# Mutating a minibinder against a LuxR family regulator

The target is a regulatory LuxR family protein from Actinomycetes.

Target sequence: MTTMELSGSAKPSNSSLTRRERVVLSNLTEEVTLEQIASKLFVTRNTVKSQVRSVYRKLGVSTRAEAVEWARDAGLYKGDS

Starting binder sequence: SDDSLDDELDEALDELLELLKKNKSIIKEAKDVLGPFSPNIREAFEELEKKDGIDDDDLDELEIMLDAVPSKEMLEKIKEFVEKVKKQ

In silico complex, binder last:
Amino acid sequence: MTTMELSGSAKPSNSSLTRRERVVLSNLTEEVTLEQIASKLFVTRNTVKSQVRSVYRKLGVSTRAEAVEWARDAGLYKGDS
Amino acid sequence: SDDSLDDELDEALDELLELLKKNKSIIKEAKDVLGPFSPNIREAFEELEKKDGIDDDDLDELEIMLDAVPSKEMLEKIKEFVEKVKKQ
């Protein structure tokens, strides 16, 4: 189910995204660079890039804005507690 | 799942991005080849055309976007484009 169908669908993320992918996605904001995420997570930039690519494919999104919206709807950001 | 398609796309994208980084002059041609697959792809290349230099963040965003629109046709076009540029 794509994010364009709005929230309320079953969440494929629990079976689709790995733990690492969820961590990377939870740090992906509109303004952050992949280098900054890599620094936070103590991994290489190339590792973050690979994870973000996999996330986009699994979510069916193609832009950062779409990925961020999905993460917000899925509750991956702690600011919504 | 298409694990072999993912690997082939990763390799083809790495080559494409290296060429774009080294030679900004091919951006317009790359846009003409890949832009028809997605308005987002076309717009991304249009933004790159406006810049005097392409940094690694730009290339990363482009790579992620291209990888997210999986198509055997697009993969074949990327491979063709890369081979064409390498012959130049």

All structures and binding outcomes here are computed predictions, not measurements.

1. With D57K and D61 replacing glutamate (E61D), predicted binding is far stronger than for the starting design. Both positions lie in the binder's helix 4. D57 rests against target T33, whereas K57 reaches target E30, E31 and R64, and a lysine plausibly suits those glutamates better. D61 keeps the salt bridge to target R64 and also packs against it. The binder shifts: its D60 gains a hydrogen bond to the backbone of target L34 and its M65 meets target T63, while its D6 leaves target R57 and its A68 leaves target Y56 and S62. Neither mutation can be credited alone. This mutant becomes the parent sequence.

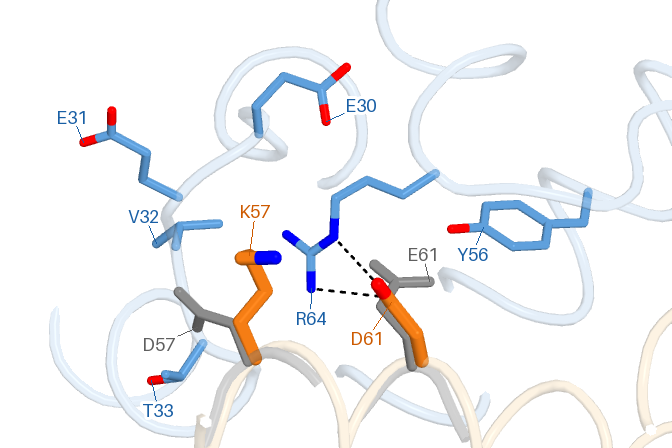
D57K and E61D near target E30, E31, T33 and R64, with the old binder laid onto the new pose; old side chains are gray, new ones orange and target residues blue. In every panel, a dashed line is a polar contact in that particular model; the text counts only contacts that most of the models share.

2. Once N40L and E63R are introduced, the predicted interaction weakens sharply, and the binder cannot be placed with confidence. In the parent sequence, N40 in helix 3 hydrogen-bonds to target S62, and E63 in helix 4 pairs with target R45 and K49. A leucine side chain cannot hydrogen-bond, and arginine brings positive charge to a positive patch, so either could be responsible. Both are dropped.

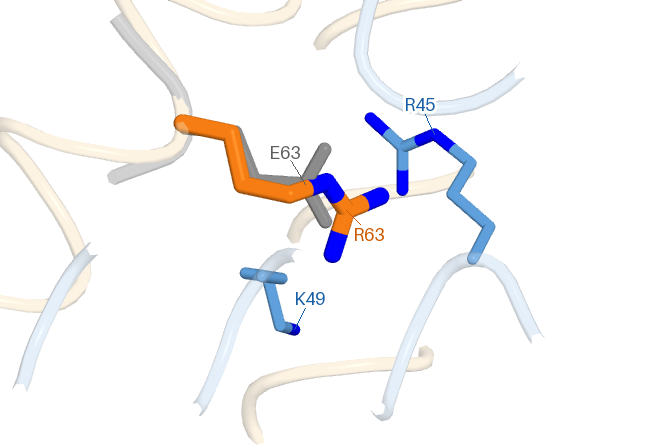
E63R beside target R45 and K49, with the mutant laid onto the earlier pose.

3. The S38D mutant is predicted to associate about as readily as the parent sequence. Neither serine nor aspartate makes a lasting target contact from this binder loop, which probably explains why the added charge matters little. S38 stays.

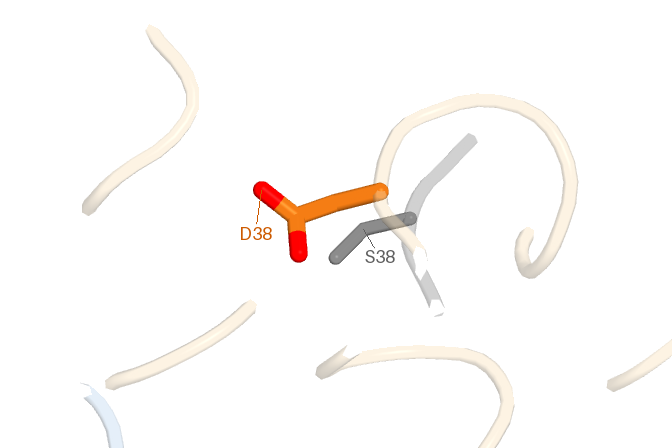
S38D, with no target residue close enough to be drawn.

4. With K57N and D67A in helix 4, predicted binding is about the same as for the parent sequence. N57 hydrogen-bonds to target R64 and to the backbone of target E30, E31 and T33. A67 still touches target R53 but gives up the aspartate's salt bridge to it, and makes a backbone hydrogen bond with target R57. In the binder's helix 1, D6 and D10 gain salt bridges to target R57 and R53, respectively. The mutations may each be neutral or may offset one another, and neither is kept.

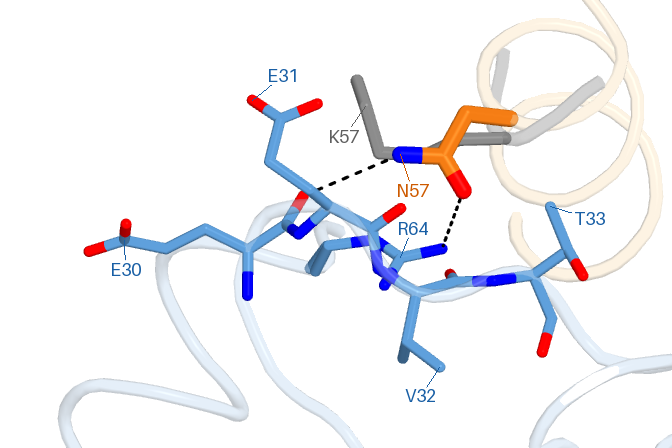
K57N among target E30, E31, T33 and R64.

5. Once D60Q is introduced in helix 4, the computed interaction weakens greatly, leaving no reliable pose. Binder D60 lies against target L34, hydrogen-bonds to its backbone and forms a salt bridge with target R45. Glutamine is longer and uncharged, so it probably cannot serve both partners. D60 is retained.

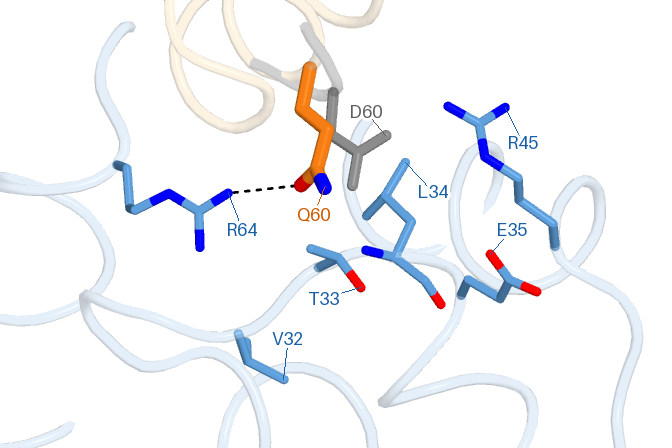
D60Q near target T33, L34 and R45.

6. The mutant carrying K57E and D60N is predicted to associate far less readily than the parent sequence, and its placement is uncertain. Asparagine keeps the size of binder D60 but lacks the charge that pairs with target R45, while E57 would put an acid beside target E30 and E31. Both changes look electrostatically unfavorable, but their effects cannot be separated. The parent sequence stands.

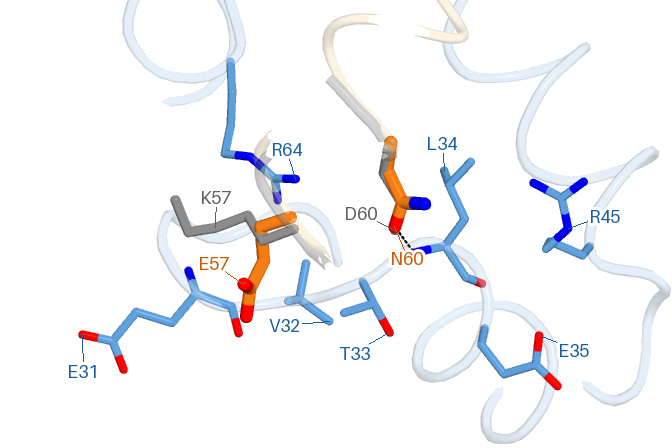
K57E and D60N with target E31, L34, R45 and R64.

7. With K57L in place, modelled binding is far weaker than for the parent sequence. No dependable complex emerges, so the reason must be inferred from the lysine's neighbors, target E30, E31 and R64. Lysine and asparagine can both make polar interactions in this charged patch, whereas the leucine side chain offers none. K57 stays.

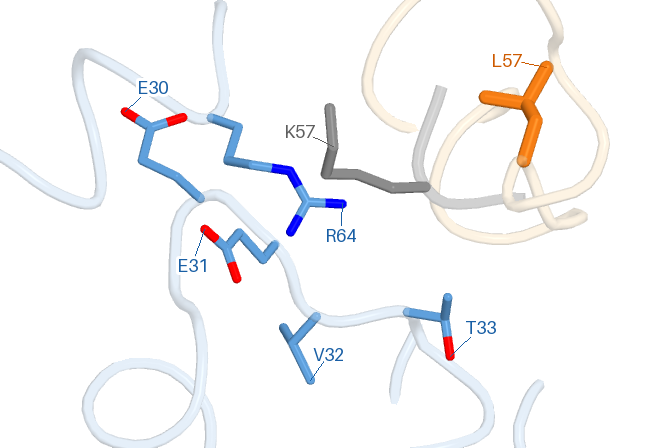
K57L near target E30, E31 and R64, with the mutant laid onto the earlier pose.

8. Once K57W and D60E are introduced, the predicted interaction weakens severely, with no trustworthy pose. Tryptophan puts a bulky ring in the polar surroundings of binder position 57. Glutamate preserves the charge at position 60, but its extra methylene may carry the carboxylate past the backbone of target L34. Either could account for the loss, and both are discarded.

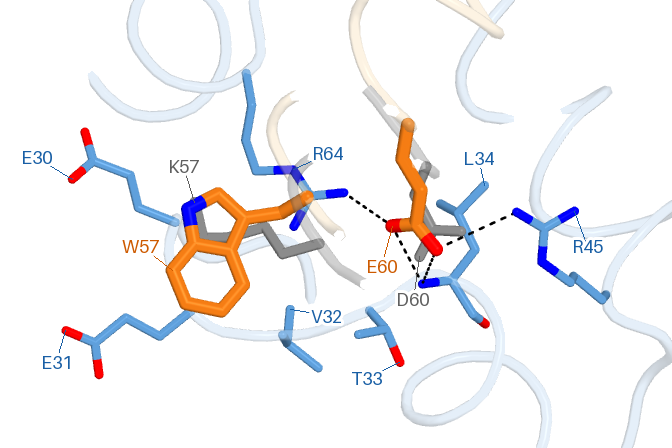
D60E and K57W with target E30, E31, L34, R45 and R64.

9. The M65Y mutant is expected to associate about as readily as the parent sequence. Like methionine, the tyrosine in helix 4 lies against target T63, and it adds a hydrogen bond to the backbone of target R64. An extra hydrogen bond need not help, perhaps because its partners must first give up bonds to water. M65 is kept.

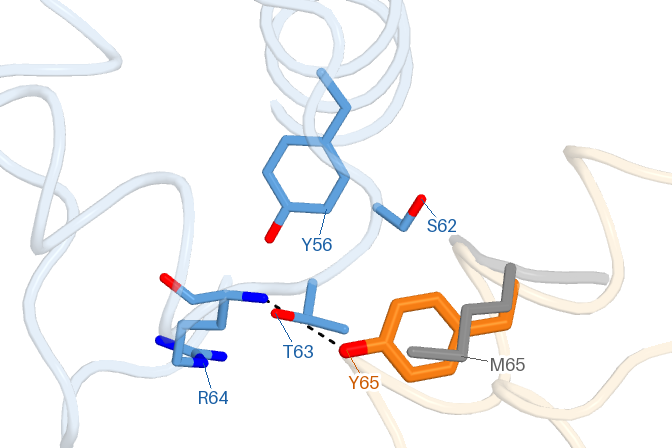
M65Y beside target Y56, S62, T63 and R64.

10. With K57L and A68I in place, predicted binding is far weaker than for the parent sequence, and the binder finds no well-defined position. Binder A68, in helix 4, only grazes target R53. Because K57L causes a large loss by itself, this mutant says little about isoleucine at position 68. Neither mutation is adopted.

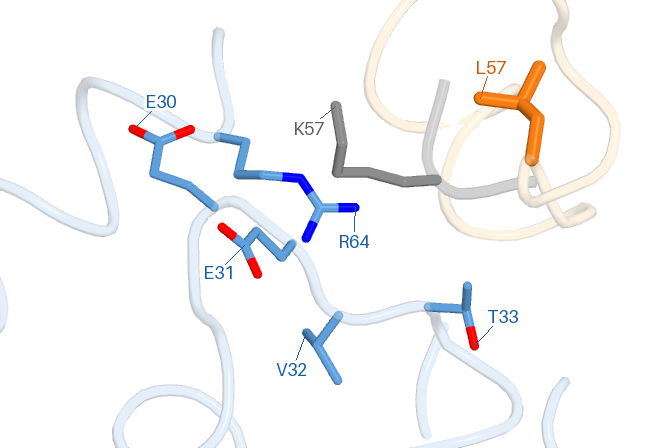
K57L in the double mutant, laid onto the earlier pose near target E30, E31 and R64.

11. Once D61E is introduced, the modelled interaction weakens drastically, and no pose is reliable. This restores the starting glutamate while keeping K57. The charge is unchanged, so the shorter aspartate apparently fits better against target R64 in this setting. D61 remains.

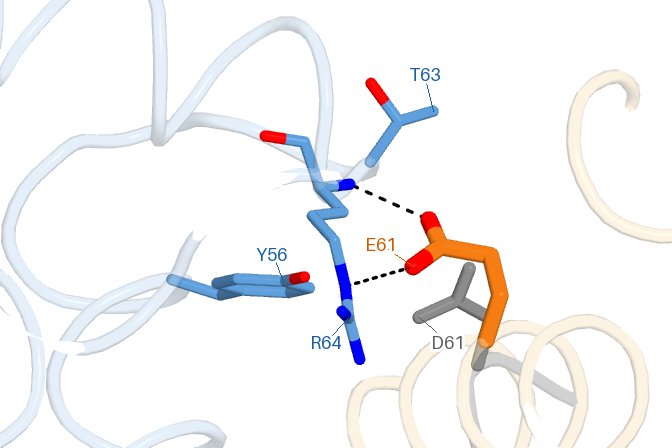
D61E near target Y56, T63 and R64.

12. The mutant with E63K and D67N is predicted to associate far less readily than the parent sequence, and its contacts cannot be assigned with confidence. In the parent sequence, E63 pairs with target R45 and K49, and D67 with target R53. Reversing one charge and removing the other probably leaves helix 4 poorly matched to this basic surface. Both mutations are dropped.

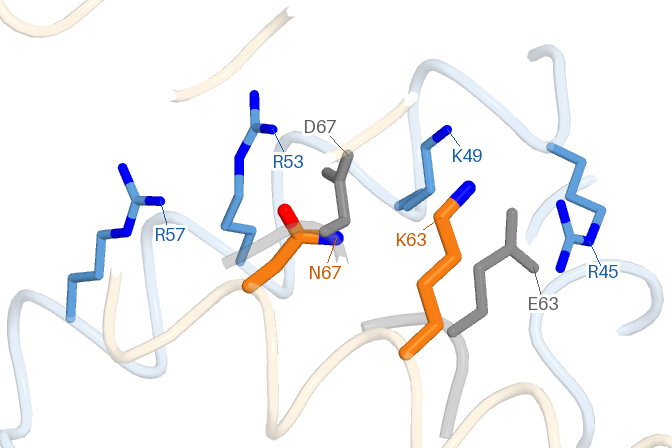
E63K and D67N with target R45, K49, R53 and R57.

13. With D61I and D67S in place, computed binding is far weaker than for the parent sequence, without a credible pose. The mutations remove the acids that pair with target R64 and R53, respectively. The sensitivity of binder position 61 makes the branched, nonpolar isoleucine a suspect, but this pair does not isolate either change. The parent sequence is unchanged.

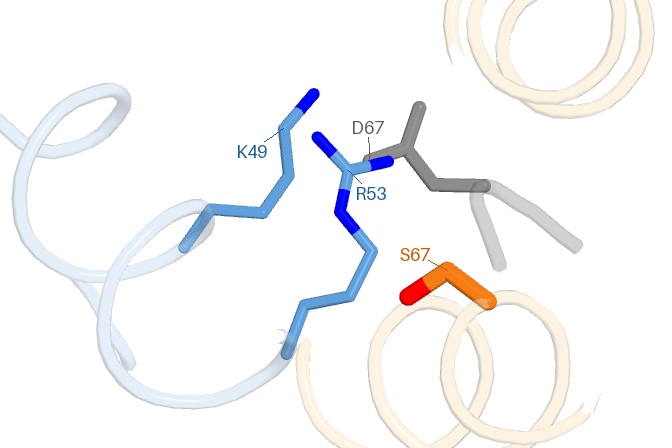
D67S in the double mutant, near target K49 and R53.

14. Once E63M is introduced, the predicted interaction weakens. Methionine still lies against target K49 but cannot form the glutamate's salt bridges to target R45 and K49, and binder M65 loses touch with target T63. Binder D6 and D10 gain salt bridges to target R57 and R53, yet these do not make up the difference. Position 63 appears to need charge as well as packing, and E63 stays.

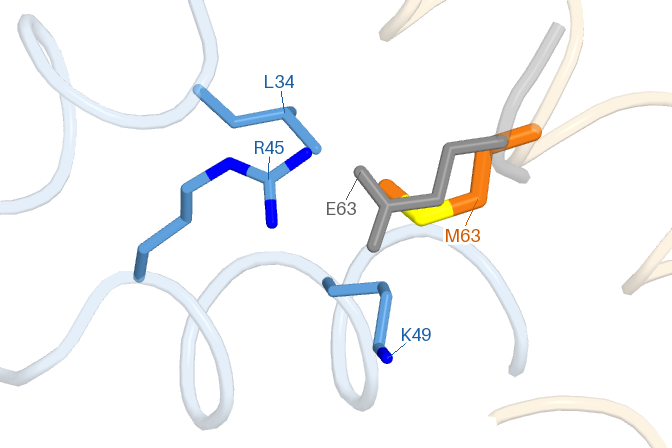
E63M beside target L34, R45 and K49.

15. The D61L mutant is predicted to associate far less readily than the parent sequence and cannot be reliably positioned. Leucine resembles aspartate in shape but cannot make a salt bridge with target R64. Taken with D61E, this suggests that both charge and length matter here. D61 is retained.

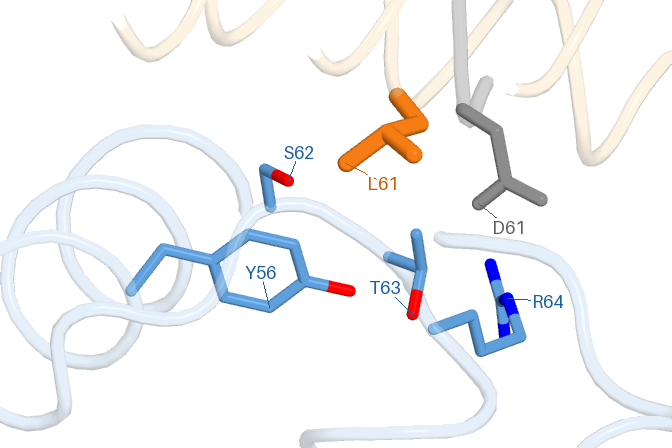
D61L among target Y56, S62, T63 and R64.

16. With E63K and A68M in place, predicted binding is weaker than for the parent sequence. K63 still touches target K49, but the salt bridges from this position are gone and its positive charge sits close to target R45. M68 reaches target Y56, and binder D67 picks up a salt bridge to target K49. Those gains may soften the charge reversal, although A68M is not tested alone. Neither mutation is kept.

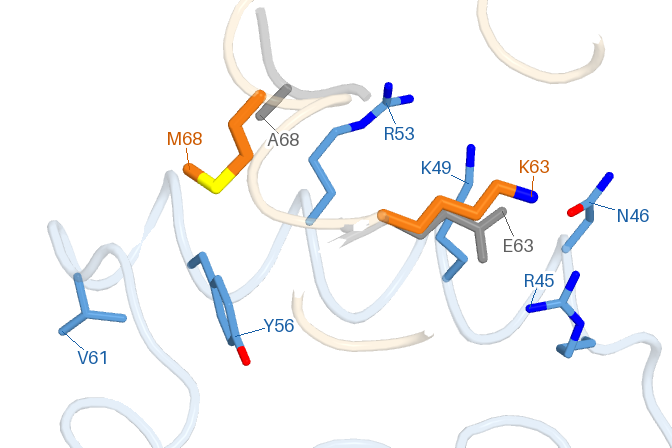
E63K and A68M with target R45, K49, R53 and Y56.

17. Once D67S is introduced alone, the predicted interaction strengthens greatly. Serine gives up the aspartate's contacts with target R53 and makes a backbone hydrogen bond with target R57. Binder D10 now pairs with target R53, D6 pairs with target R57, and I64 gains packing against target K49, while M65 leaves target T63. Removing the acid may free R53 for helix 1. However, mutants 4 and 14 gain the same salt bridges without improving, so the contacts explain the result only in part. The loss in mutant 13 now points to D61I. The D67S mutant becomes the parent sequence.

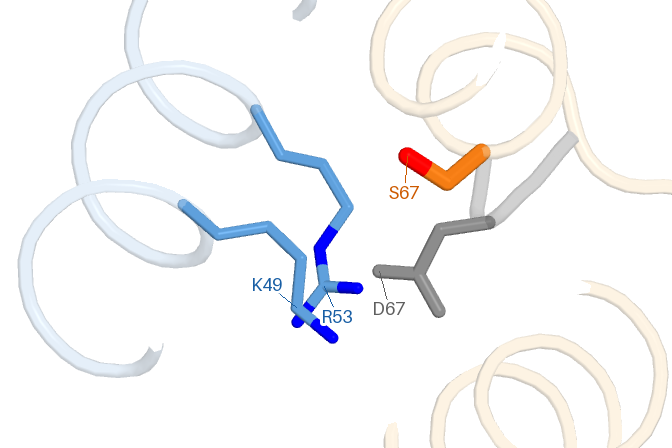
D67S near target K49 and R53.

18. The mutant with D56T and D61E is predicted to associate less readily than the new parent sequence. In helix 4, T56 settles against target T33, which D56 only brushes. E61 hydrogen-bonds to target Y56 and the backbone of target R64, but loses the salt bridge to R64. That loss is a plausible cause, in line with mutant 11, although D56T may contribute. Both mutations are discarded.

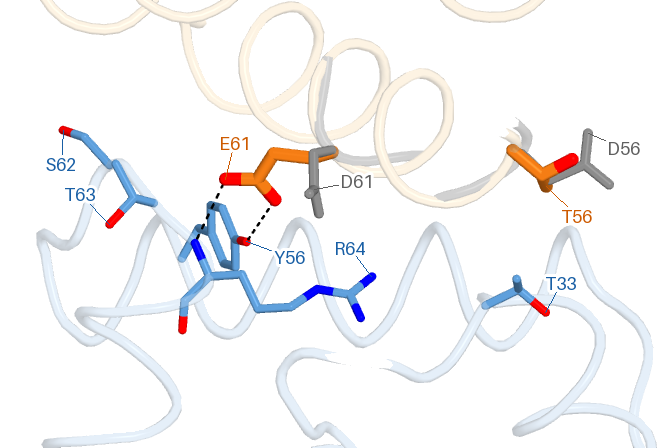
D61E and D56T with target T33, Y56, T63 and R64.

19. With D10G in place, predicted binding is weaker than for the parent sequence. Binder D10 forms salt bridges from helix 1 to target K49 and R53, whereas glycine makes no lasting contact. The missing charge pairs probably explain the decline, and glycine may also loosen the helix. D10 is kept.

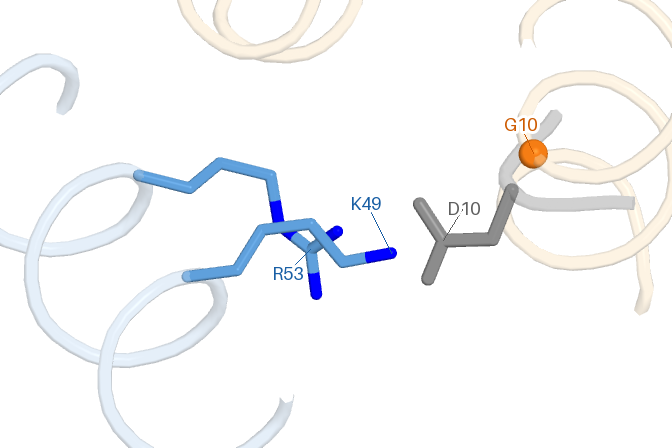
D10G beside target K49 and R53.

The best design is mutant 17, which carries D57K, E61D and D67S. Its interface is modelled with confidence, and its predicted binding is far stronger than that of the starting design.

Final binder sequence: SDDSLDDELDEALDELLELLKKNKSIIKEAKDVLGPFSPNIREAFEELEKKDGIDDKDLDDLEIMLSAVPSKEMLEKIKEFVEKVKKQ

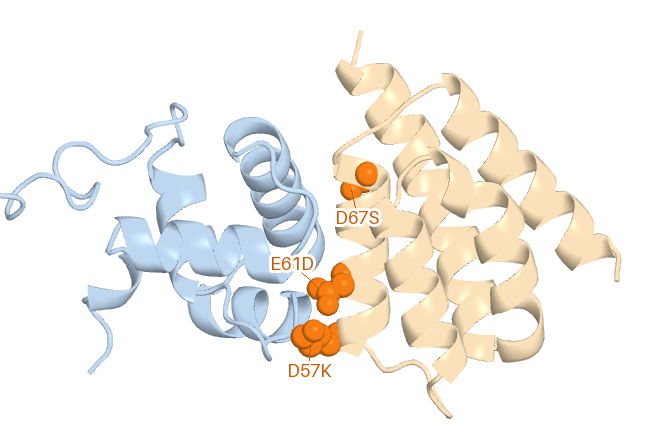
The final complex, with the target pale blue, the binder pale orange and the side chains from D57K, E61D and D67S as orange spheres.

Against this target, the predictions favor precisely placed acids around a small hydrophobic contact, with the binder's helix 4 carrying most of the interface. They favor aspartate at position 60 for target R45 and the L34 backbone, aspartate at 61 for target R64, and glutamate at 63 for target R45 and K49. Position 57 suits a polar side chain, lysine or possibly asparagine, beside target E31. Position 67 does better with serine than with aspartate, with D10 in helix 1 engaging target K49 and R53. Binder I64 packs against target L34, K49, V52 and Y56, D6 pairs with target R57, and N40 hydrogen-bonds to target S62, although no single mutation tests these positions. The predictions disfavor leucine at 57, a longer or nonpolar side chain at 61, and loss of the negative charge at 10, 60 or 63.